# A minibinder for a SnoaL-like protein, substitution by substitution

The starting design is an 87-residue minibinder that rests its first two helices, and the loop between them, against a SnoaL-like domain-containing protein from Agaricales. All structures and binding effects described here are predicted by computer, not measured.

Target sequence: MSTFTLTEAHVRSLLEPGVEKPGEVCYKTFLPDAPLMQAIDPKLRWVITDAEGECIPGVKAEGVFTLEEWETKVRNPLGACLVAGSLGLRTDKVYISGNVAIVETAGSATQKNGKPYNNKYAWFLTFSPEGKIVEIHEYLNTALLERVYAENRS

Starting binder sequence: SLNETFARIVRSNKENVDNFTSEEIASIFDFFEIVYKKGVNKEALEAFYKFLEALLKKYEKGEFKSELSKETIERAKKLKEIVKKLL

This is the structural model for those sequences.
């Protein structure tokens, strides 16, 4: 039996821990003990843009990842290009369709070279009947991401 | 502006600076050097000074989650003195 009902308020509680008002920039979203990370099912499927995405040799930001693969192949390489503690996430829009939340977000951070990293995201968050996130499908400006890798990897 | 961005980063992370590694701290220090070369203002200097105070205080109390390198601590001390003179 499921008592979980997916709502905008629930999604914002996962994405915006500690903000004073909905839609403010949150710097805590991806902390290991944050509500979002605690809501992730261990068998999470994280899809970035195209599941069968093309690969530029030495640089790949698209594909299907487990949480661990996302951390090692996407999050950590990006983090190495950014000033520590600079990444913030603004949650602009949340749409609910059954067990799927469609979320428009904007990320802001500072690259180690001093340039901004300001990306926009669309996330499709699929929830289980128990309220765990079982799939994240993420669309972003991959050209920007790939340029950040190219300009900050030595 | 770079000054406003830098000030925000160090203010936002001051209370949790003990969670950073030497590499992460270095990224913040390297960004300060970029801001300095392009024209640092008093707001950024004040915010950075308080960040450096919190960092060194927590280090002396053994509050850091990871072991910071000697080079990181020496760099923090030098930057604190430089910032103090610029204020």
């Amino acid at each position: 039996m499921s008592t979980f009902t997916l709502t905008e308020a629930h999604v914002r509680s996962l994405l915006e821990p500690g903000v004073e008002k909905p839609g403010e920039v949150c710097y805590k979203t991806f902390l290991p003990d944050a509500p979002l990370m605690q809501a992730i099912d261990p068998k999470l499927r994280w899809v970035i843009t195209d599941a069968e995405g093309e690969c530029i040799p030495g640089v790949k930001a698209e594909g299907v990842f487990t949480l661990e693969e996302w951390e090692t192949k996407v999050r950590n390489p990006l983090g190495a290009c950014l000033v520590a503690g600079s990444l913030g996430l603004r949650t602009d829009k949340v749409y609910i369709s059954g067990n799927v939340a469609i979320v428009e977000t904007a990320g802001s951070a500072t690259q180690k070279n001093g340039k901004p990293y300001n990306n926009k995201y669309a996330w499709f968050l699929t929830f289980s009947p128990e309220g765990k996130i079982v799939e994240i499908h993420e669309y972003l400006n991959t050209a920007l991401l790939e340029r950040v890798y190219a300009e900050n990897r030595s | 502006s770079l000054n406003e961005t830098f000030a925000r980063i160090v203010r936002s992370n001051k209370e949790n600076v003990d969670n950073f590694t030497s590499e992460e701290i270095a990224s913040i220090f390297d960004f300060f050097e970029i801001v300095y070369k392009k024209g640092v203002n008093k707001e950024a200097l004040e915010a950075f000074y308080k960040f450096l105070e919190a960092l060194l205080k927590k280090y002396e109390k053994g509050e850091f989650k990871s072991e910071l390198s000697k080079e990181t601590i020496e760099r923090a001390k030098k930057l604190k003195e430089i910032v103090k003179k610029l204020l």

From binder helix 1, Arg8 hydrogen-bonds to target Tyr27, Ile9 meets Val83 and Ser86, and Asn13 hydrogen-bonds to the backbone of Gly85. Binder Phe20, Glu24, Ser27 and Ile28 gather around target Ala84, with Ser27 also reaching Lys112. Further along helix 2, Phe31 lies against target Val83, Thr110 and Gly114, and Ile34 against Asn113.

Each trial makes one substitution in the binder and is compared with the template, the best design so far.

## Trial 1: Phe31Met

Methionine replaces the helix 2 phenylalanine that covers target Val83, Thr110 and Gly114. The modelled interface deteriorates sharply. Met31 keeps Val83 and Thr110 but loses Gly114. Glycine has no side chain, so its exposed backbone probably suits a flat ring better than a flexible chain.

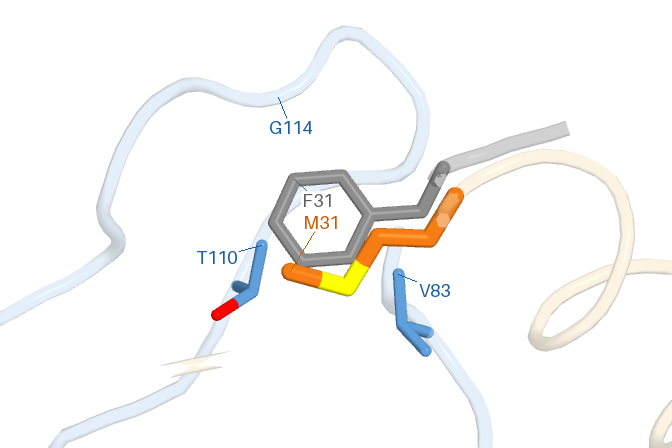
Phe31Met beside target Val83, Thr110 and Gly114, with the old side chain gray, the new one orange and target residues blue. These views use one predicted model apiece and draw its polar contacts as dashes; only those that persist from model to model count as bonds in the text.

## Trial 2: Ile9Val

Ile9, on helix 1, touches target Val83 and Ser86. With valine here, the design comes out behind in the prediction. Val9 reaches only Ser86, suggesting that isoleucine's extra carbon supplies useful hydrophobic contact with Val83.

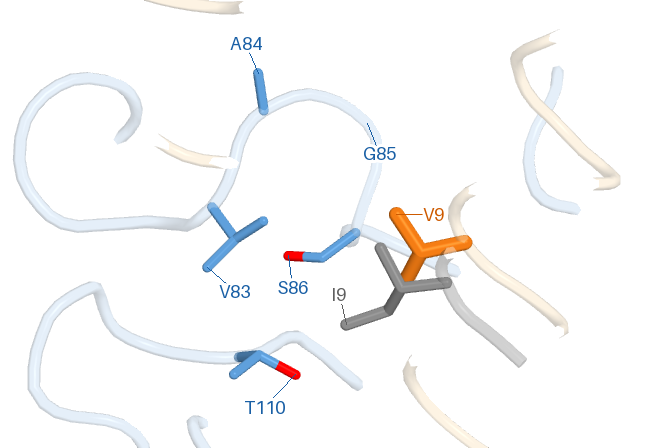
Ile9Val with target Val83, Ala84, Gly85, Ser86 and Thr110.

## Trial 3: Phe31Ala

Alanine cuts the side chain lying over target Val83, Thr110 and Gly114 down to a methyl group. This is expected to hurt greatly. The binder can no longer be placed reliably on the target, presumably because so much buried surface is gone.

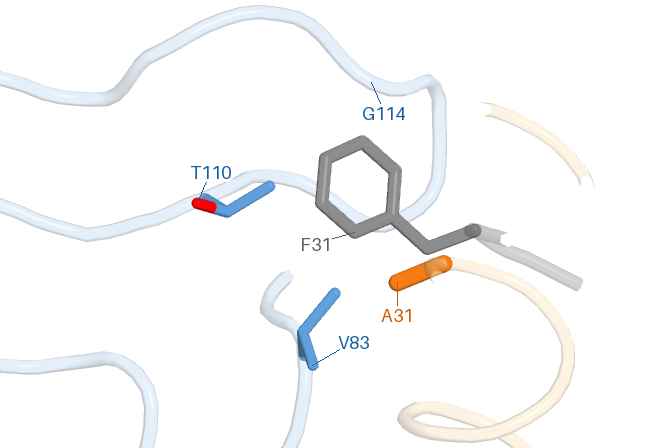
Phe31Ala with target Val83, Thr110 and Gly114.

## Trial 4: Phe31Thr

Small, polar threonine takes the ring's place against target Val83, Thr110 and Gly114. The design falls far behind in the prediction, and its position on the target becomes uncertain. The three replacements differ in size and polarity but all lack a broad aromatic face, which is probably what this patch needs.

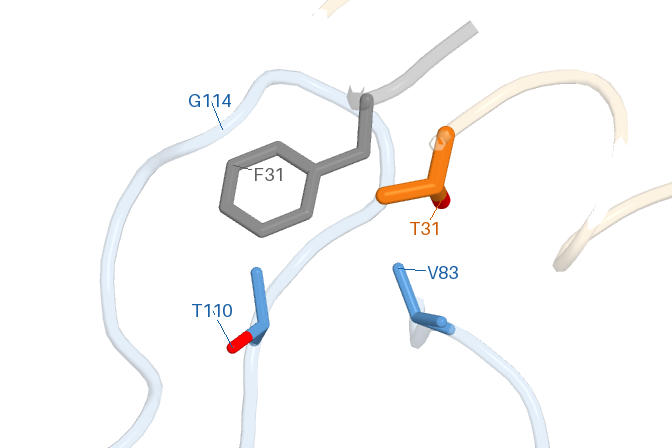
Phe31Thr with target Val83, Thr110 and Gly114.

## Trial 5: Ser12Val

Ser12, on helix 1, has no lasting contact with the target. When it becomes valine, the modelled interface improves. Val12 settles against target Tyr27, where its methyl groups likely cover aromatic surface that serine leaves open. This design becomes the template.

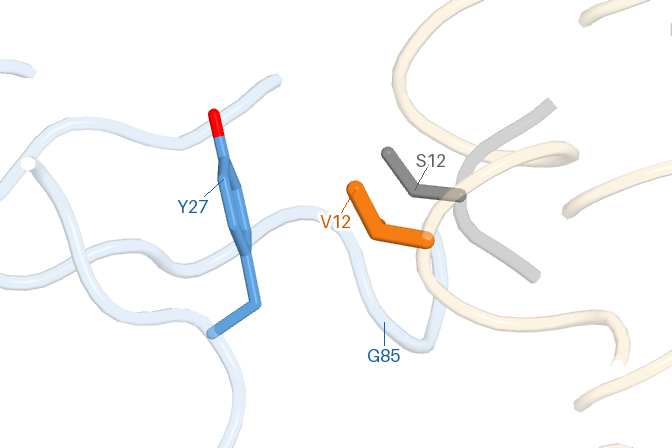
Ser12Val with target Tyr27 and Gly85.

## Trial 6: Asn19Glu

Glutamate puts a negative charge in the binder's loop, where Asn19 does not consistently touch the target. The prediction is essentially unchanged. Glu19 also stays clear, and neighbouring Phe20 loses its contact with target Ala84 at no evident cost. The template keeps Asn19.

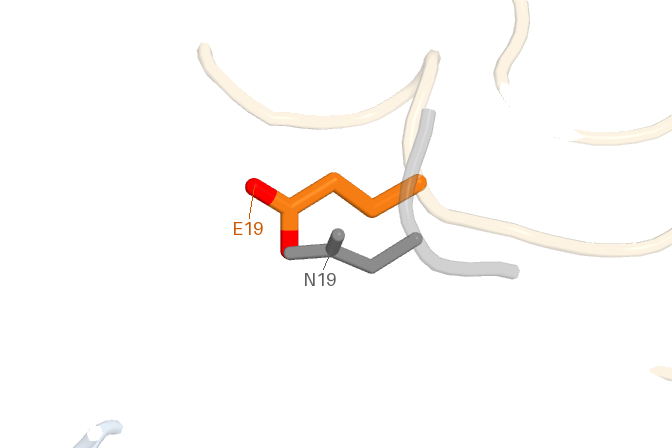
Asn19Glu, with no target residue close enough to be drawn.

## Trial 7: Glu15Ala

Alanine removes a charge from the same loop, at a position with no regular target partner. The design comes out level in the prediction. Ala15 finds no partner either, which probably explains the indifference, and the template keeps Glu15.

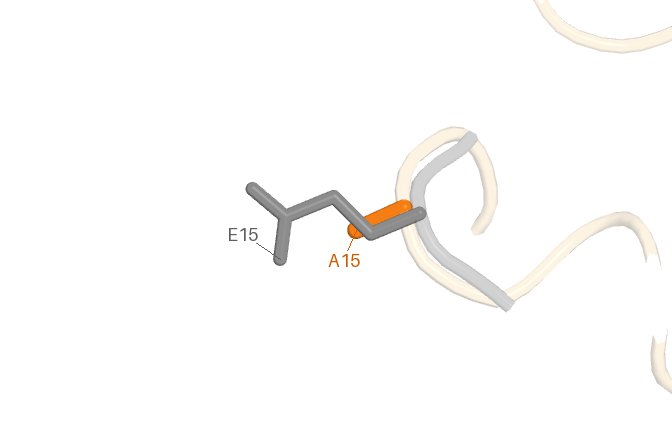
Glu15Ala, with no target residue near enough to show.

## Trial 8: Arg8Tyr

Arg8, on helix 1, lies along target Tyr27 and hydrogen-bonds to it. Tyrosine in its place is expected to hurt badly. Tyr8 still touches Tyr27, but without the hydrogen bond. The contacts alone do not establish the cause, though a rigid, bulky ring may fit poorly here.

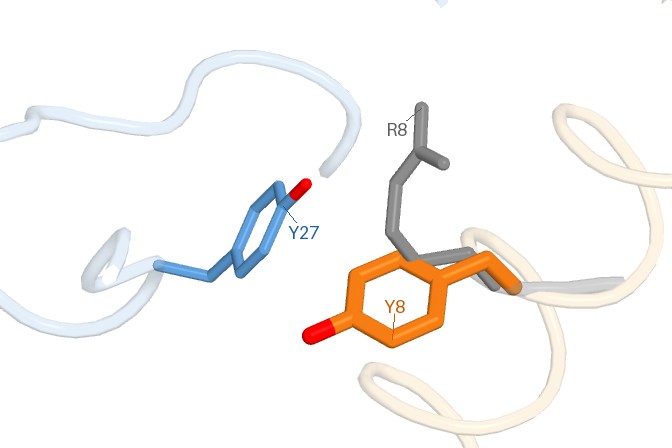
Arg8Tyr with target Tyr27.

## Trial 9: Arg8Gln

Glutamine offers a shorter, neutral alternative to the arginine bonded to target Tyr27. The modelled interface holds steady. Gln8 touches Tyr27 without a hydrogen bond, so neither that bond nor the charge seems essential. Tyrosine's penalty therefore more likely reflects its shape. The template retains Arg8.

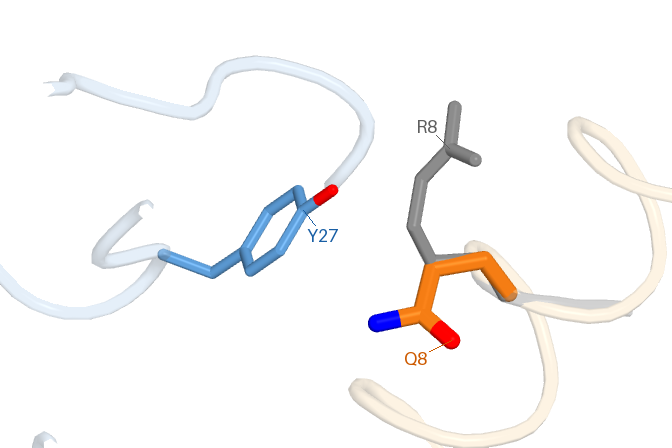
Arg8Gln with target Tyr27.

## Trial 10: Ser27Thr

In the current template, binder Ser27 on helix 2 hydrogen-bonds to the backbone of target Ala84. Threonine makes little difference to the prediction. Thr27 preserves the bond and also touches target Lys112, suggesting that the shared hydroxyl matters more than the added methyl. Serine stays.

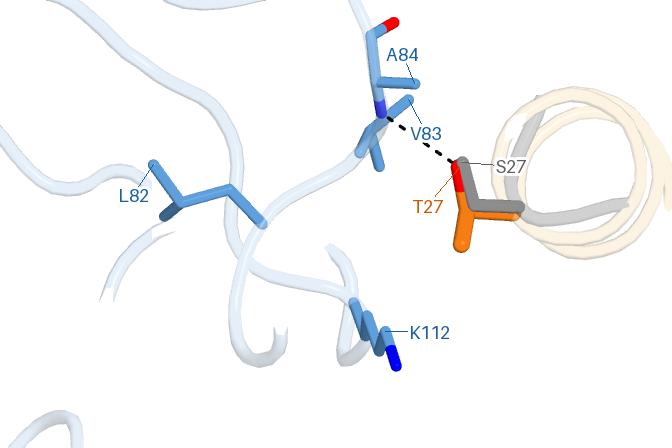
Ser27Thr with target Leu82, Val83, Ala84 and Lys112.

## Trial 11: Phe20Thr

Threonine replaces the loop phenylalanine that rests against target Ala84. The design comes out behind in the prediction. Thr20 makes no lasting target contact, and binder Asn13 leaves Gly85 to hydrogen-bond with the Ala84 backbone instead. Since trial 6 loses the Phe20 contact without penalty, the ring may matter more for shaping the loop and positioning Asn13.

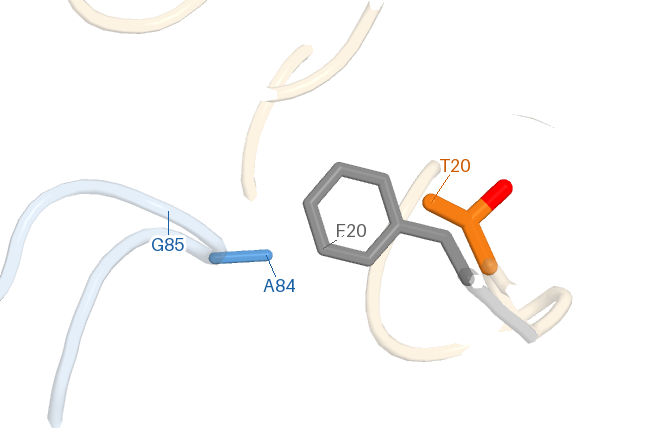
Phe20Thr with target Ala84 and Gly85.

## Trial 12: Glu24Met

Glu24, on helix 2, lies against target Ala84. With uncharged methionine in its place, the modelled interface deteriorates. Met24 touches the same residue, so the contacts do not explain the loss. A more hydrophobic side chain is not automatically better, even beside a nonpolar partner.

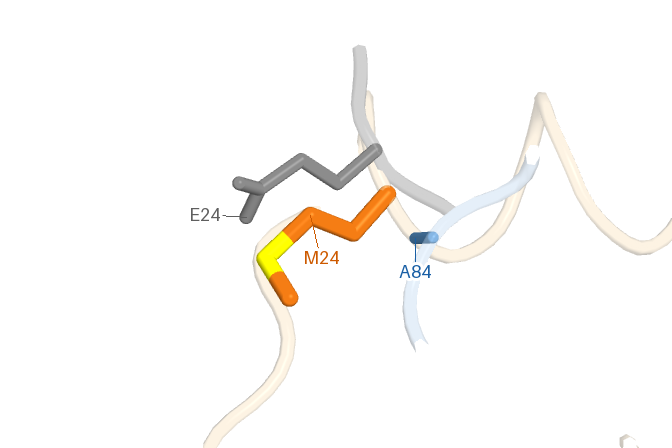
Glu24Met with target Ala84.

## Trial 13: Asn13Leu

Asn13, on helix 1, nestles against target Gly85 and hydrogen-bonds to its backbone. Leucine, similar in size but nonpolar, is expected to hurt severely. No dependable binding position emerges. Leucine's side chain cannot hydrogen-bond, so it may leave a backbone group of the target without a partner.

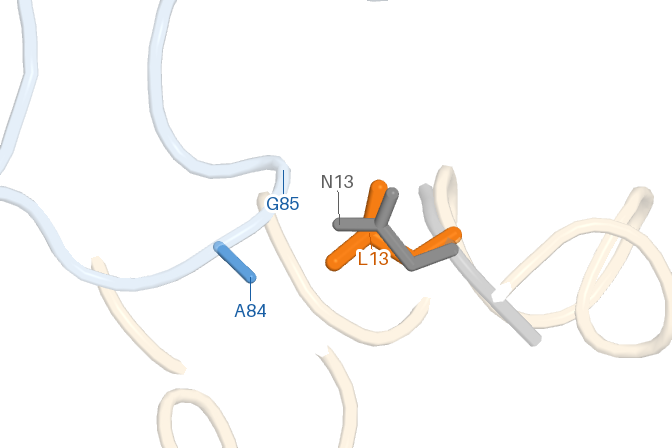
Asn13Leu with target Ala84 and Gly85.

## Trial 14: Thr5Ser

Serine removes a methyl group from Thr5, which only grazes target Thr110 from helix 1. The prediction hardly moves. Ser5 brushes Thr110 just as lightly, so the methyl probably contributes little. The template keeps Thr5.

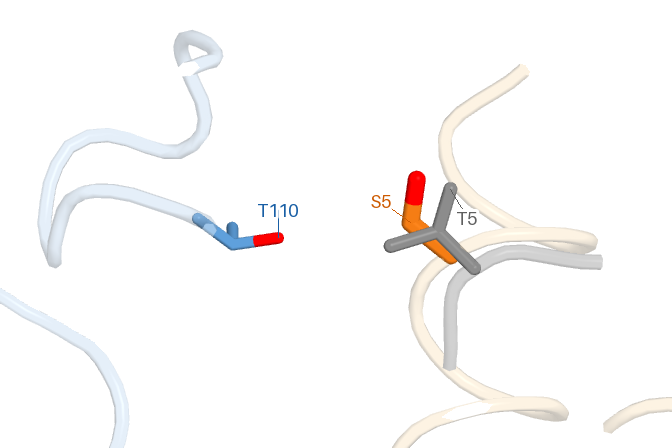
Thr5Ser with target Thr110.

## Trial 15: Asn13Tyr

Tyrosine replaces the small amide bonded to the backbone of target Gly85. In the prediction the design comes out far behind, and its placement is unreliable. Tyrosine can hydrogen-bond, but its hydroxyl sits at the far end of a large ring. Together with leucine, this suggests that the site needs a polar group at asparagine's short reach.

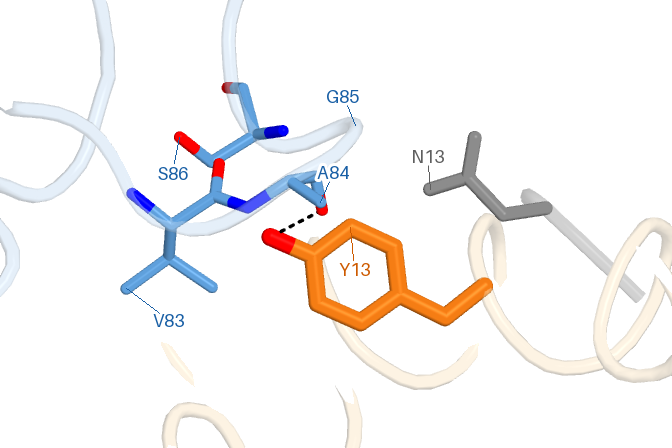
Asn13Tyr with target Val83, Ala84, Gly85 and Ser86.

## Trial 16: Ile34Thr

In the current template, Ile34 on helix 2 just skims target Lys112, Asn113 and Gly114. Changing it to threonine makes the modelled interface deteriorate. Thr34 has no consistent target contact. Such light contacts explain the result only weakly, and isoleucine may also support the helix or nearby Phe31.

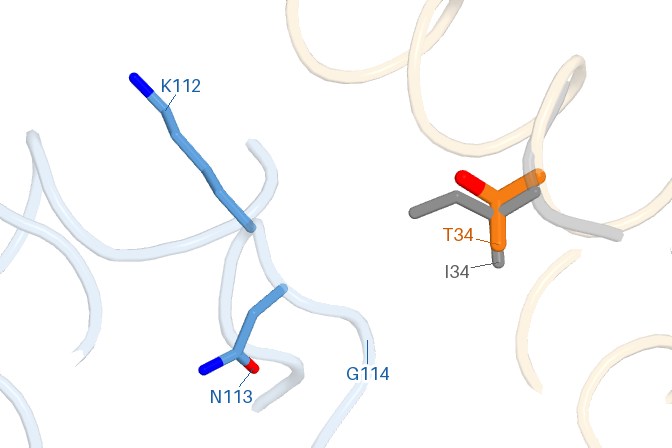
Ile34Thr with target Lys112, Asn113 and Gly114.

## Trial 17: Asn16Arg

Asn16 sits in the binder's loop without a stable target contact. With arginine here, the design comes out ahead in the prediction. Arg16 reaches target Leu31, probably because its long side chain spans a gap that asparagine cannot. Leucine is uncharged, so the gain looks more like packing than charge pairing. The substitution joins Val12 in the template.

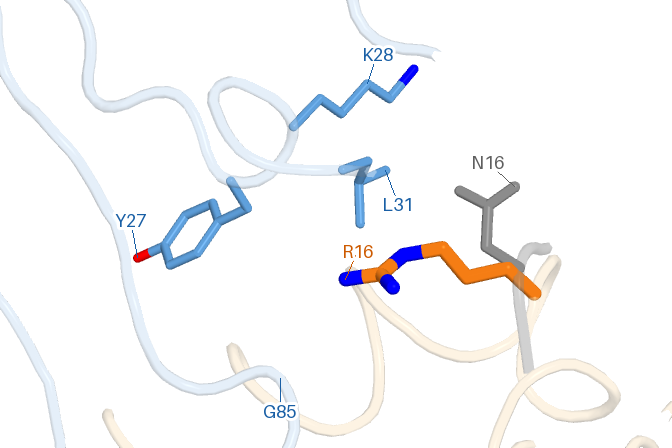
Asn16Arg with target Tyr27, Lys28, Leu31 and Gly85.

## The final design

The best design overall carries Ser12Val and Asn16Arg. It comes out ahead of the start in the prediction, and its interface is modelled with confidence. Binder Arg8 still touches target Tyr27, though without the hydrogen bond, and Phe20 and Ile34 no longer make firm target contacts.

Final binder sequence: SLNETFARIVRVNKERVDNFTSEEIASIFDFFEIVYKKGVNKEALEAFYKFLEALLKKYEKGEFKSELSKETIERAKKLKEIVKKLL

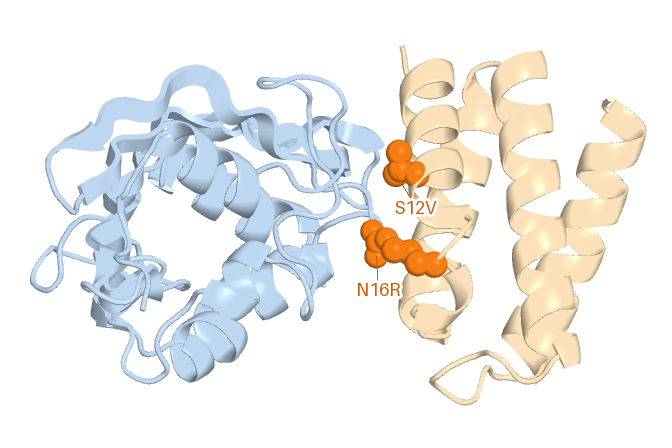
The final complex, with the target pale blue, the binder pale orange and the side chains that differ from the start as orange spheres.

## What this target wants from a binder

The predictions favor a binder that grips the target loop from Val83 to Ser86 with both nonpolar contact and backbone hydrogen bonds. Binder position 31 does best with phenylalanine spread over target Val83, Thr110 and Gly114, and position 9 with isoleucine, long enough to reach Val83. Position 13 favors asparagine for the Gly85 backbone, while position 27 accepts serine or threonine, whose hydroxyls both reach the Ala84 backbone. Binder Ile28 also contacts Ala84 but is untested.

The predicted gains come from giving idle positions a nonpolar partner on the target: valine at 12 against Tyr27, and long-reaching arginine at 16 against Leu31. Position 8 accepts a flexible polar side chain, either arginine or glutamine. Positions 5, 15 and 19 tolerate the one substitution tried at each.

The predictions argue most strongly against losing the ring at 31, putting leucine or tyrosine at 13, or putting tyrosine at 8. They also disfavor valine at 9, methionine at 24, and threonine at 20 or 34, where the original hydrophobic side chains seem to do more than their direct contacts suggest.